Client: The site on Immunity protein 53 is mostly helical and mixes greasy side chains with charged and polar ones. How does a nanobody cover the first kind without stranding the second?

Target: MKDTKTEFYQAVSCGQEIEFSYNGKHYFESRDSNNDWYIYCEESKEKQRFISSNELLLHAKFADKNINDIWEDIIIDYIL

Starting nanobody: EVQLQASGGGLVQAGGSLRLSCAASRSIANFYILGWYRQAPGKQRELVASIIDRDITVYPDSVKGRFAISRDNAENTVYLQMNSLKPEDTAVYYCNTYSRSGEEFWGQGTQVTVSS

Modelled complex:
């Protein structure tokens, strides 16, 4: 099984759509354009927007934690 | 401030290889993301390889298996090894770094031309 961290970085950096779960909440990552990347939380209806995949990876928040602090708790549900 | 100098481009026959270098003016050991991008005339700039969080390498399908990104922290240099080159790889190649504080730095481009 590939490492969750590697799969997430690969999908986000290359513009793939990804569905994942953290702490019982369901998230969707995608982009609308090369300058408009987002993460959507189904439960809170909140959308976080970023100008690049690098900004998303650096700044996205999940209940006040950054993705790099929660890799062990992330479950990737689907990569398109 | 980080200054980046990309080099190693040139004209090469299809099937050939090139290695690009990107020399940084200071240490790159602790940068969050190091990357190579390319832009062909009339197209948008696209990622071709990156190193994320020190050691995770990422490649789009178009170059996976043919290109390899690496770094030498003692030389403050990022490399892109390009093998099995195709005419569609013709572009200006740019290196890029992203600090852990969110600062982004770009090098000047180096031209790669692949002839059939």
């Amino acid at each position: 099984m590939k490492d969750t961290k590697t799969e997430f970085y690969q999908a986000v950096s290359c513009g793939q759509e990804i569905e994942f779960s953290y702490n019982g909440k369901h998230y969707f990552e995608s982009r609308d354009s090369n300058n408009d990347w987002y993460i959507y939380c189904e439960e809170s209806k909140e959308k976080q927007r970023f100008i690049s995949s690098n900004e998303l990876l650096l700044h996205a928040k999940f209940a006040d934690k950054n993705i790099n602090d929660i890799w062990e708790d992330i479950i990737i549900d689907y990569i398109l | 401030e980080v200054q980046l100098q990309a080099s190693g481009g040139g004209l090469v026959q299809a099937g050939g290889s090139l290695r690009l270098s990107c020399a940084a003016s200071r240490s790159i050991a602790n940068f969050y993301i190091l990357g190579w991008y390319r832009q062909a005339p009339g197209k948008q700039r696209e990622l071709v390889a990156s190193i994320i969080d020190r050691d995770i390498t990422v490649y789009p399908d178009s170059v996976k298996g043919r290109f390899a990104i690496s770094r030498d922290n003692a030389e403050n240099t990022v490399y892109l090894q390009m093998n099995s080159l195709k005419p569609e790889d013709t572009a200006v190649y740019y290196c890029n770094t992203y600090s852990r504080s969110g600062e982004e730095f770009w090098g000047q481009g180096t031209q790669v031309t692949v002839s059939s």

Consultant: Burying nonpolar surface generally pays, while burying a polar group without a partner costs. Every structure and outcome here is a computed estimate, not a measurement. Numbering is sequential along each chain, with no antibody scheme. Each candidate carries mutations made on the best design so far, the template.

Client: After R100Y, how well does the nanobody bind?

Consultant: Probably better than before, so this becomes the template. Arginine and tyrosine at this CDR3 position both only graze target L58, so the contacts don't explain the gain.

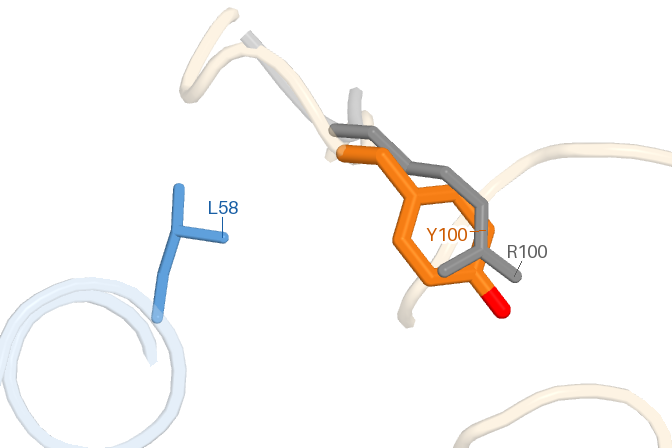
R100Y near target L58, with the old side chain gray, the new one orange and target residues blue. In every panel, a dashed line is a polar contact in that particular model; the discussion ignores those that don't recur across predictions.

Client: How does Y98Q+E104T affect the bound state?

Consultant: It is predicted to be greatly destabilised. In the template's CDR3, Y98 lies against target N54, E55 and L58 and hydrogen-bonds to E55, while E104 just brushes N54. No reliable complex emerges. Losing the ring is the likelier cause, but the mutations aren't separated.

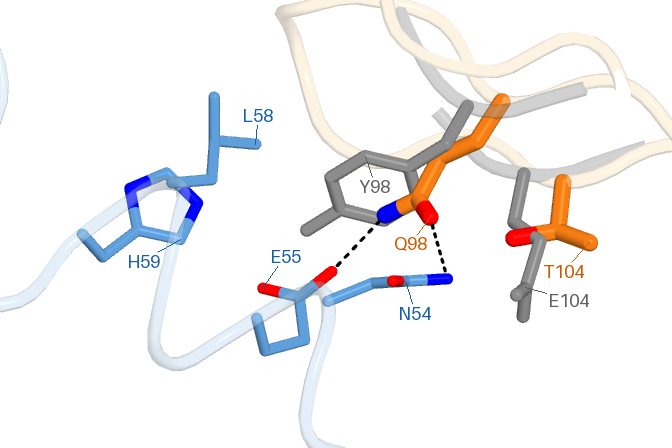
Y98Q+E104T with target N54, E55, L58 and H59.

Client: Would G102S make a stronger or a weaker candidate?

Consultant: Weaker, the prediction suggests. The CDR3 glycine hardly meets target E55 and L58, whereas serine hydrogen-bonds to E55 and H59. Elsewhere, binder Y32 trades its hydrogen bond to target N68 for one to Y9, binder D53 leaves target Y9, and binder Y98 leaves target L58. Those shifts may outweigh the new bonds.

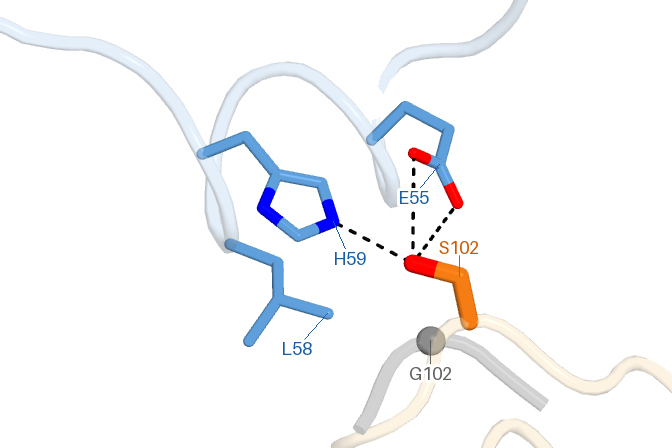
G102S with target E55, L58 and H59.

Client: Tell me whether Y32S+D53L binds better or worse than the template.

Consultant: Far worse, as modelled. Binder Y32, in CDR1, rests on target L57 and L58 and hydrogen-bonds to N68 and the L57 backbone. Binder D53, in CDR2, contacts target K5 and Y9 and forms a salt bridge with K5. With both ring and charge gone, the nanobody finds no dependable placement, and either loss could be responsible.

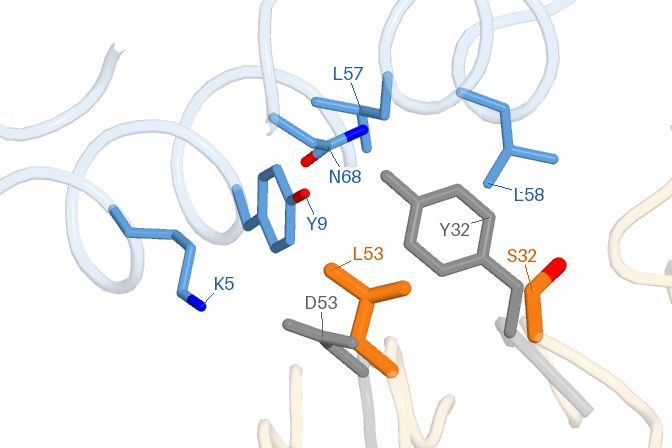
Y32S+D53L with target K5, Y9, L57, L58 and N68.

Client: Is Y32R+E104L better, worse or a tie?

Consultant: Worse by a wide predicted margin, with no trustworthy bound structure. Arginine brings a charge where the ring covered target L57 and L58, plausibly a poor match, though the mutation at the peripheral binder E104 may contribute.

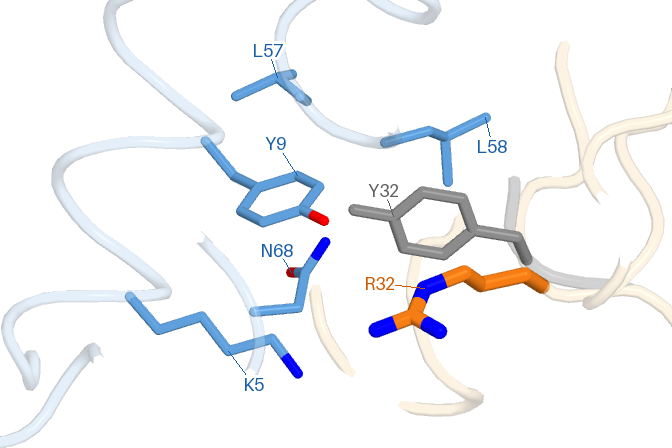
Y32R with target K5, Y9, L57, L58 and N68.

Client: Does I52H+S99F outperform the template?

Consultant: No, it is expected to underperform badly. Binder I52, in CDR2, sits against target Y9, and binder S99, in CDR3, skims target L58. The candidate has no convincing pose. Histidine may be too polar or phenylalanine too bulky.

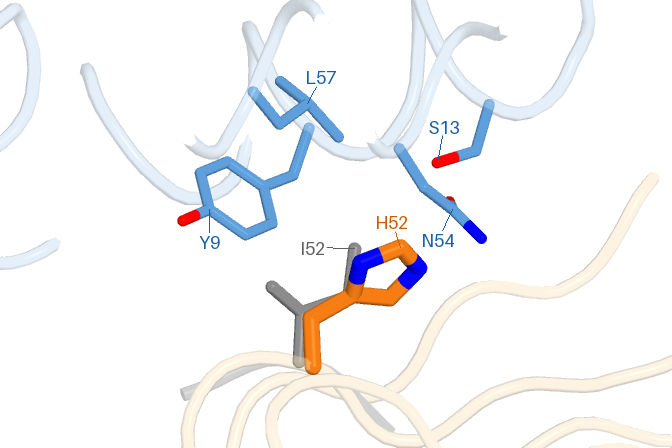
I52H with target Y9, S13, N54 and L57.

Client: How well does it bind after Y98L?

Consultant: Probably less well. Leucine keeps the contact with target N54 but loses E55 and L58, along with the hydrogen bond. In this template, the shorter side chain apparently cannot span the patch.

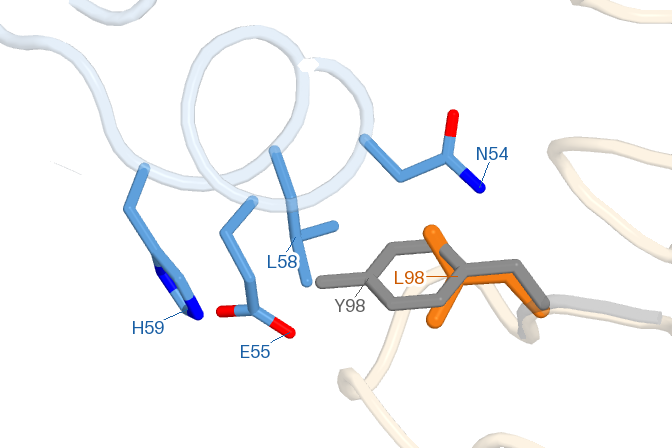
Y98L with target N54, E55, L58 and H59.

Client: What does Y98K do to the bound state?

Consultant: It destabilises it severely in the prediction, leaving no credible complex. Lysine could in principle pair with target E55, but a flexible, charged chain seems a poor substitute for the ring's cover over target N54 and L58.

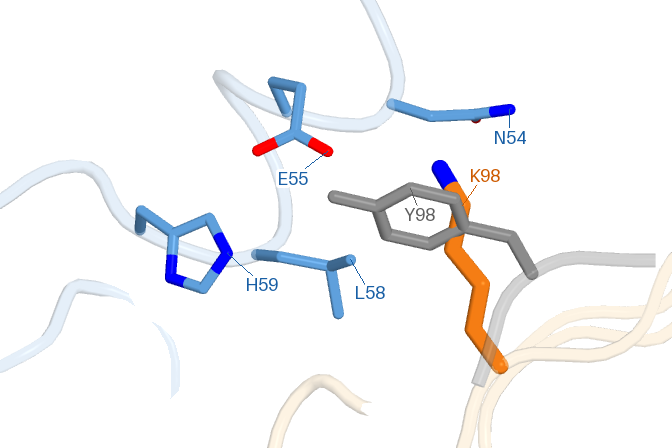
Y98K with target N54, E55, L58 and H59.

Client: Is D53N+Y98Q a stronger or a weaker candidate?

Consultant: Much weaker, going by the prediction, and its placement is unresolved. Asparagine lacks the charge for a salt bridge with target K5, and glutamine offers less nonpolar surface to target L58. Y98Q also appears in an earlier poor candidate, so this says little about D53N itself.

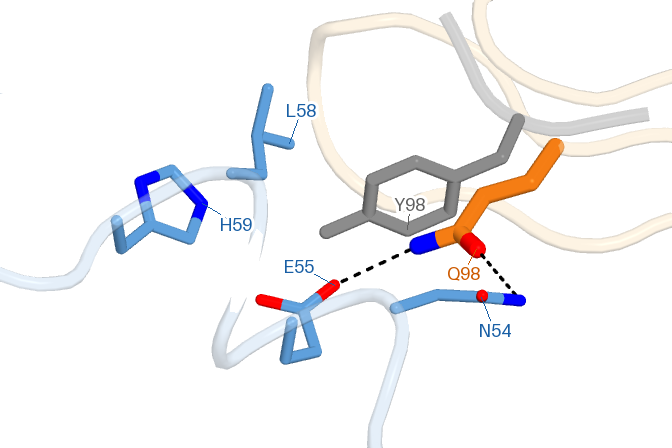
Y98Q with target N54, E55, L58 and H59.

Client: Does G102T leave binding better or worse?

Consultant: Far worse, as computed. Threonine presses against target E55 and H59 without serine's hydrogen bonds. Binder Y32 gains contact and a hydrogen bond with target Y9, while binder D53 and V58 lose hold of it. The extra methyl may nudge the nanobody out of position.

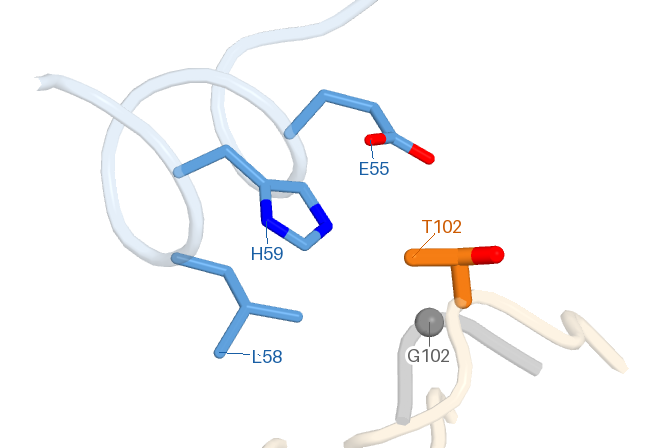
G102T with target E55, L58 and H59.

Client: How would you tag S99D: better, worse or tie?

Consultant: Worse, in the prediction. Aspartate, like serine, makes only glancing contact with target L58, so the contacts offer no explanation. A negative charge may be unwelcome on a loop facing target E55.

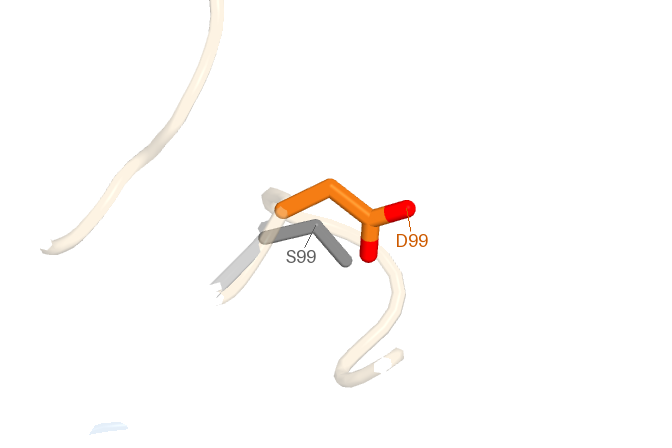
S99D, with no target residue close enough to be drawn.

Client: Does Y32D beat the template?

Consultant: No, it is predicted to fall far short. Aspartate loses target L57 and both hydrogen bonds, and scarcely reaches L58. Binder I33 and Y100 now meet that leucine, but binder D53 leaves target Y9 and binder I56 leaves target T6. A short, charged side chain seems ill suited to covering two leucines.

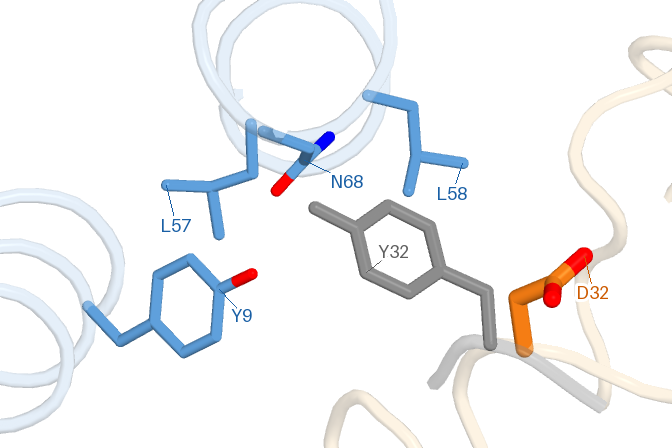
Y32D with target Y9, L57, L58 and N68.

Client: After Y32L+Y98L, how well does it bind?

Consultant: Probably far less well, and no pose can be trusted. Both rings flanking target L58 are gone. Y98L alone retains a pose, so the further loss points to Y32L in this pairing. Being greasy may not suffice at binder position 32.

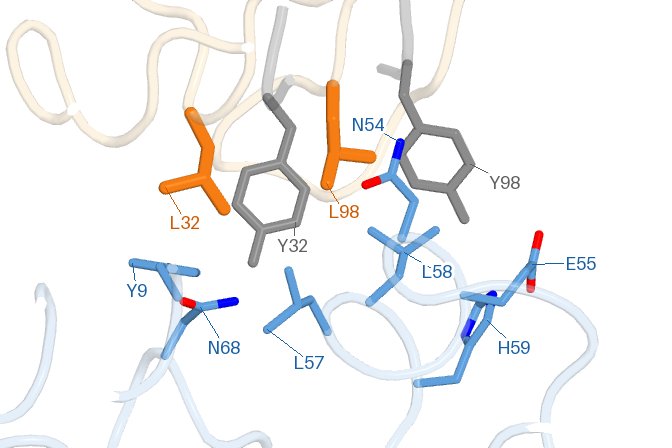
Y32L+Y98L with target Y9, N54, E55, L57, L58, H59 and N68.

Client: How would you characterise the bound state with Y32G+I33L?

Consultant: Strongly destabilised, in the modelling, with no settled arrangement. Glycine leaves nothing to cover target L57 and L58, and leucine reshapes the CDR1 side chain that meets target N54. I suspect the missing ring, but neither mutation appears alone.

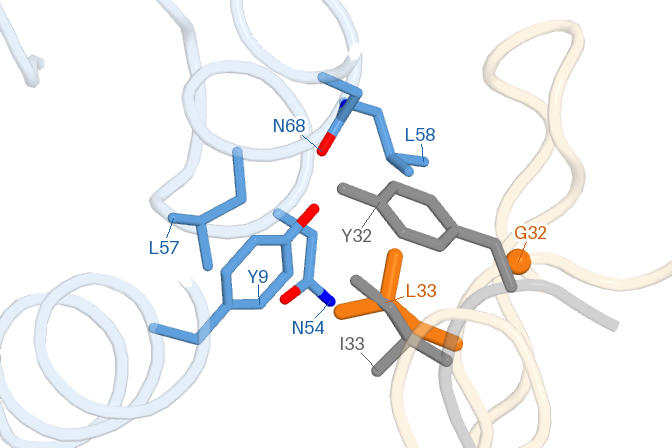
Y32G+I33L with target Y9, N54, L57, L58 and N68.

Client: Would Y32F+G102S be stronger or weaker?

Consultant: Stronger, it seems from the prediction, and it becomes the template. Phenylalanine gives up tyrosine's hydrogen bonds but keeps target L57 and L58 and adds Y9. Binder S102 hydrogen-bonds to target H59. Since G102S alone does worse, removing the hydroxyl makes the difference, at least alongside serine. The ring may settle better without a polar tip to satisfy.

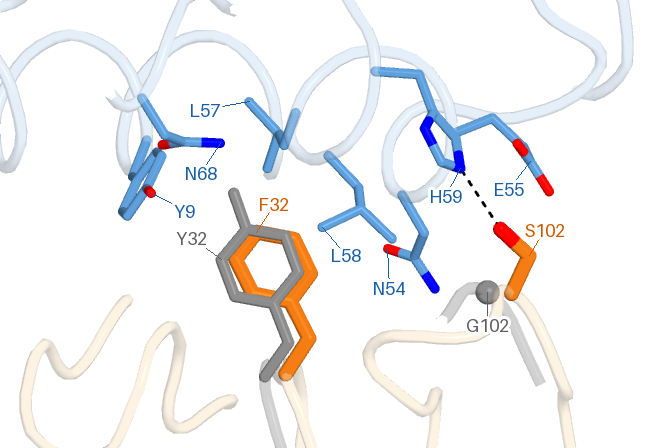
Y32F+G102S with target Y9, N54, E55, L57, L58, H59 and N68.

Client: Tell me whether I33V+Y98L binds better or worse than that template.

Consultant: Better, as predicted, so both mutations carry forward. Valine keeps isoleucine's contact with target N54. Leucine loses the hydrogen bond to target E55 but now lies against N54, E55 and L58, and binder framework Y37 gains a hydrogen bond to N54. Smaller side chains may let the surfaces close up. Y98L does worse on the earlier template, so context matters, and neither mutation earns the credit alone.

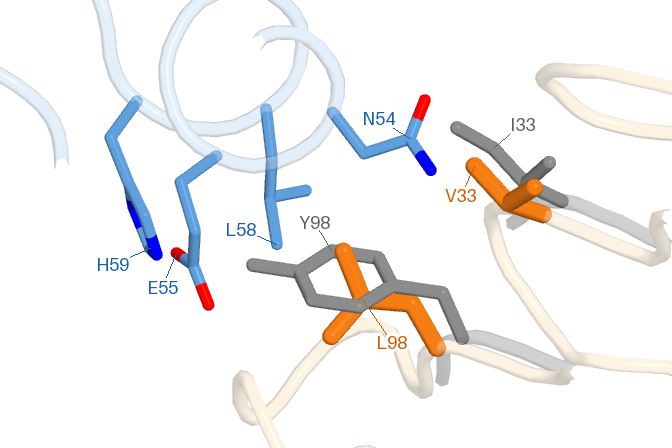
I33V+Y98L with target N54, E55, L58 and H59.

Client: Which design comes out best overall?

Consultant: That one, carrying Y32F+I33V+Y98L+R100Y+G102S. It is predicted to bind far better than the start, with a confidently modelled interface.

Final nanobody: EVQLQASGGGLVQAGGSLRLSCAASRSIANFFVLGWYRQAPGKQRELVASIIDRDITVYPDSVKGRFAISRDNAENTVYLQMNSLKPEDTAVYYCNTLSYSSEEFWGQGTQVTVSS

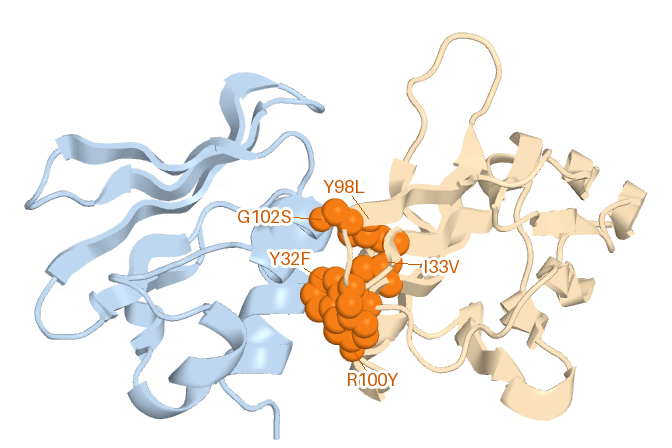
The final complex, with the target pale blue, the binder pale orange and side chains that differ from the start as orange spheres.

Client: What does this target want from a binder?

Consultant: The predictions favor an aromatic ring at binder position 32, with phenylalanine bridging target Y9, L57 and L58. They favor nonpolar bulk at binder 98 over target N54, E55 and L58: tyrosine originally, or leucine alongside V33, F32 and S102. Serine at binder 102 bonds to target E55 and H59, but features in a gain only with F32. Tyrosine is preferred to arginine at binder 100, for unclear reasons.

In CDR2, binder I52, I56 and V58 surround target Y9, D53 pairs with target K5, and the Y59 backbone bonds to target Q10. From the framework, Y37, Q44 and L47 meet target N54, N34 and S13 respectively. None of these is mutated alone, so their individual worth is uncertain.

The predictions argue against small or charged residues at binder 32, lysine and probably glutamine at 98, aspartate at 99 and threonine at 102. Overall, they favor well-fitted nonpolar cover of the target's leucines and Y9, even at the price of some hydrogen bonds.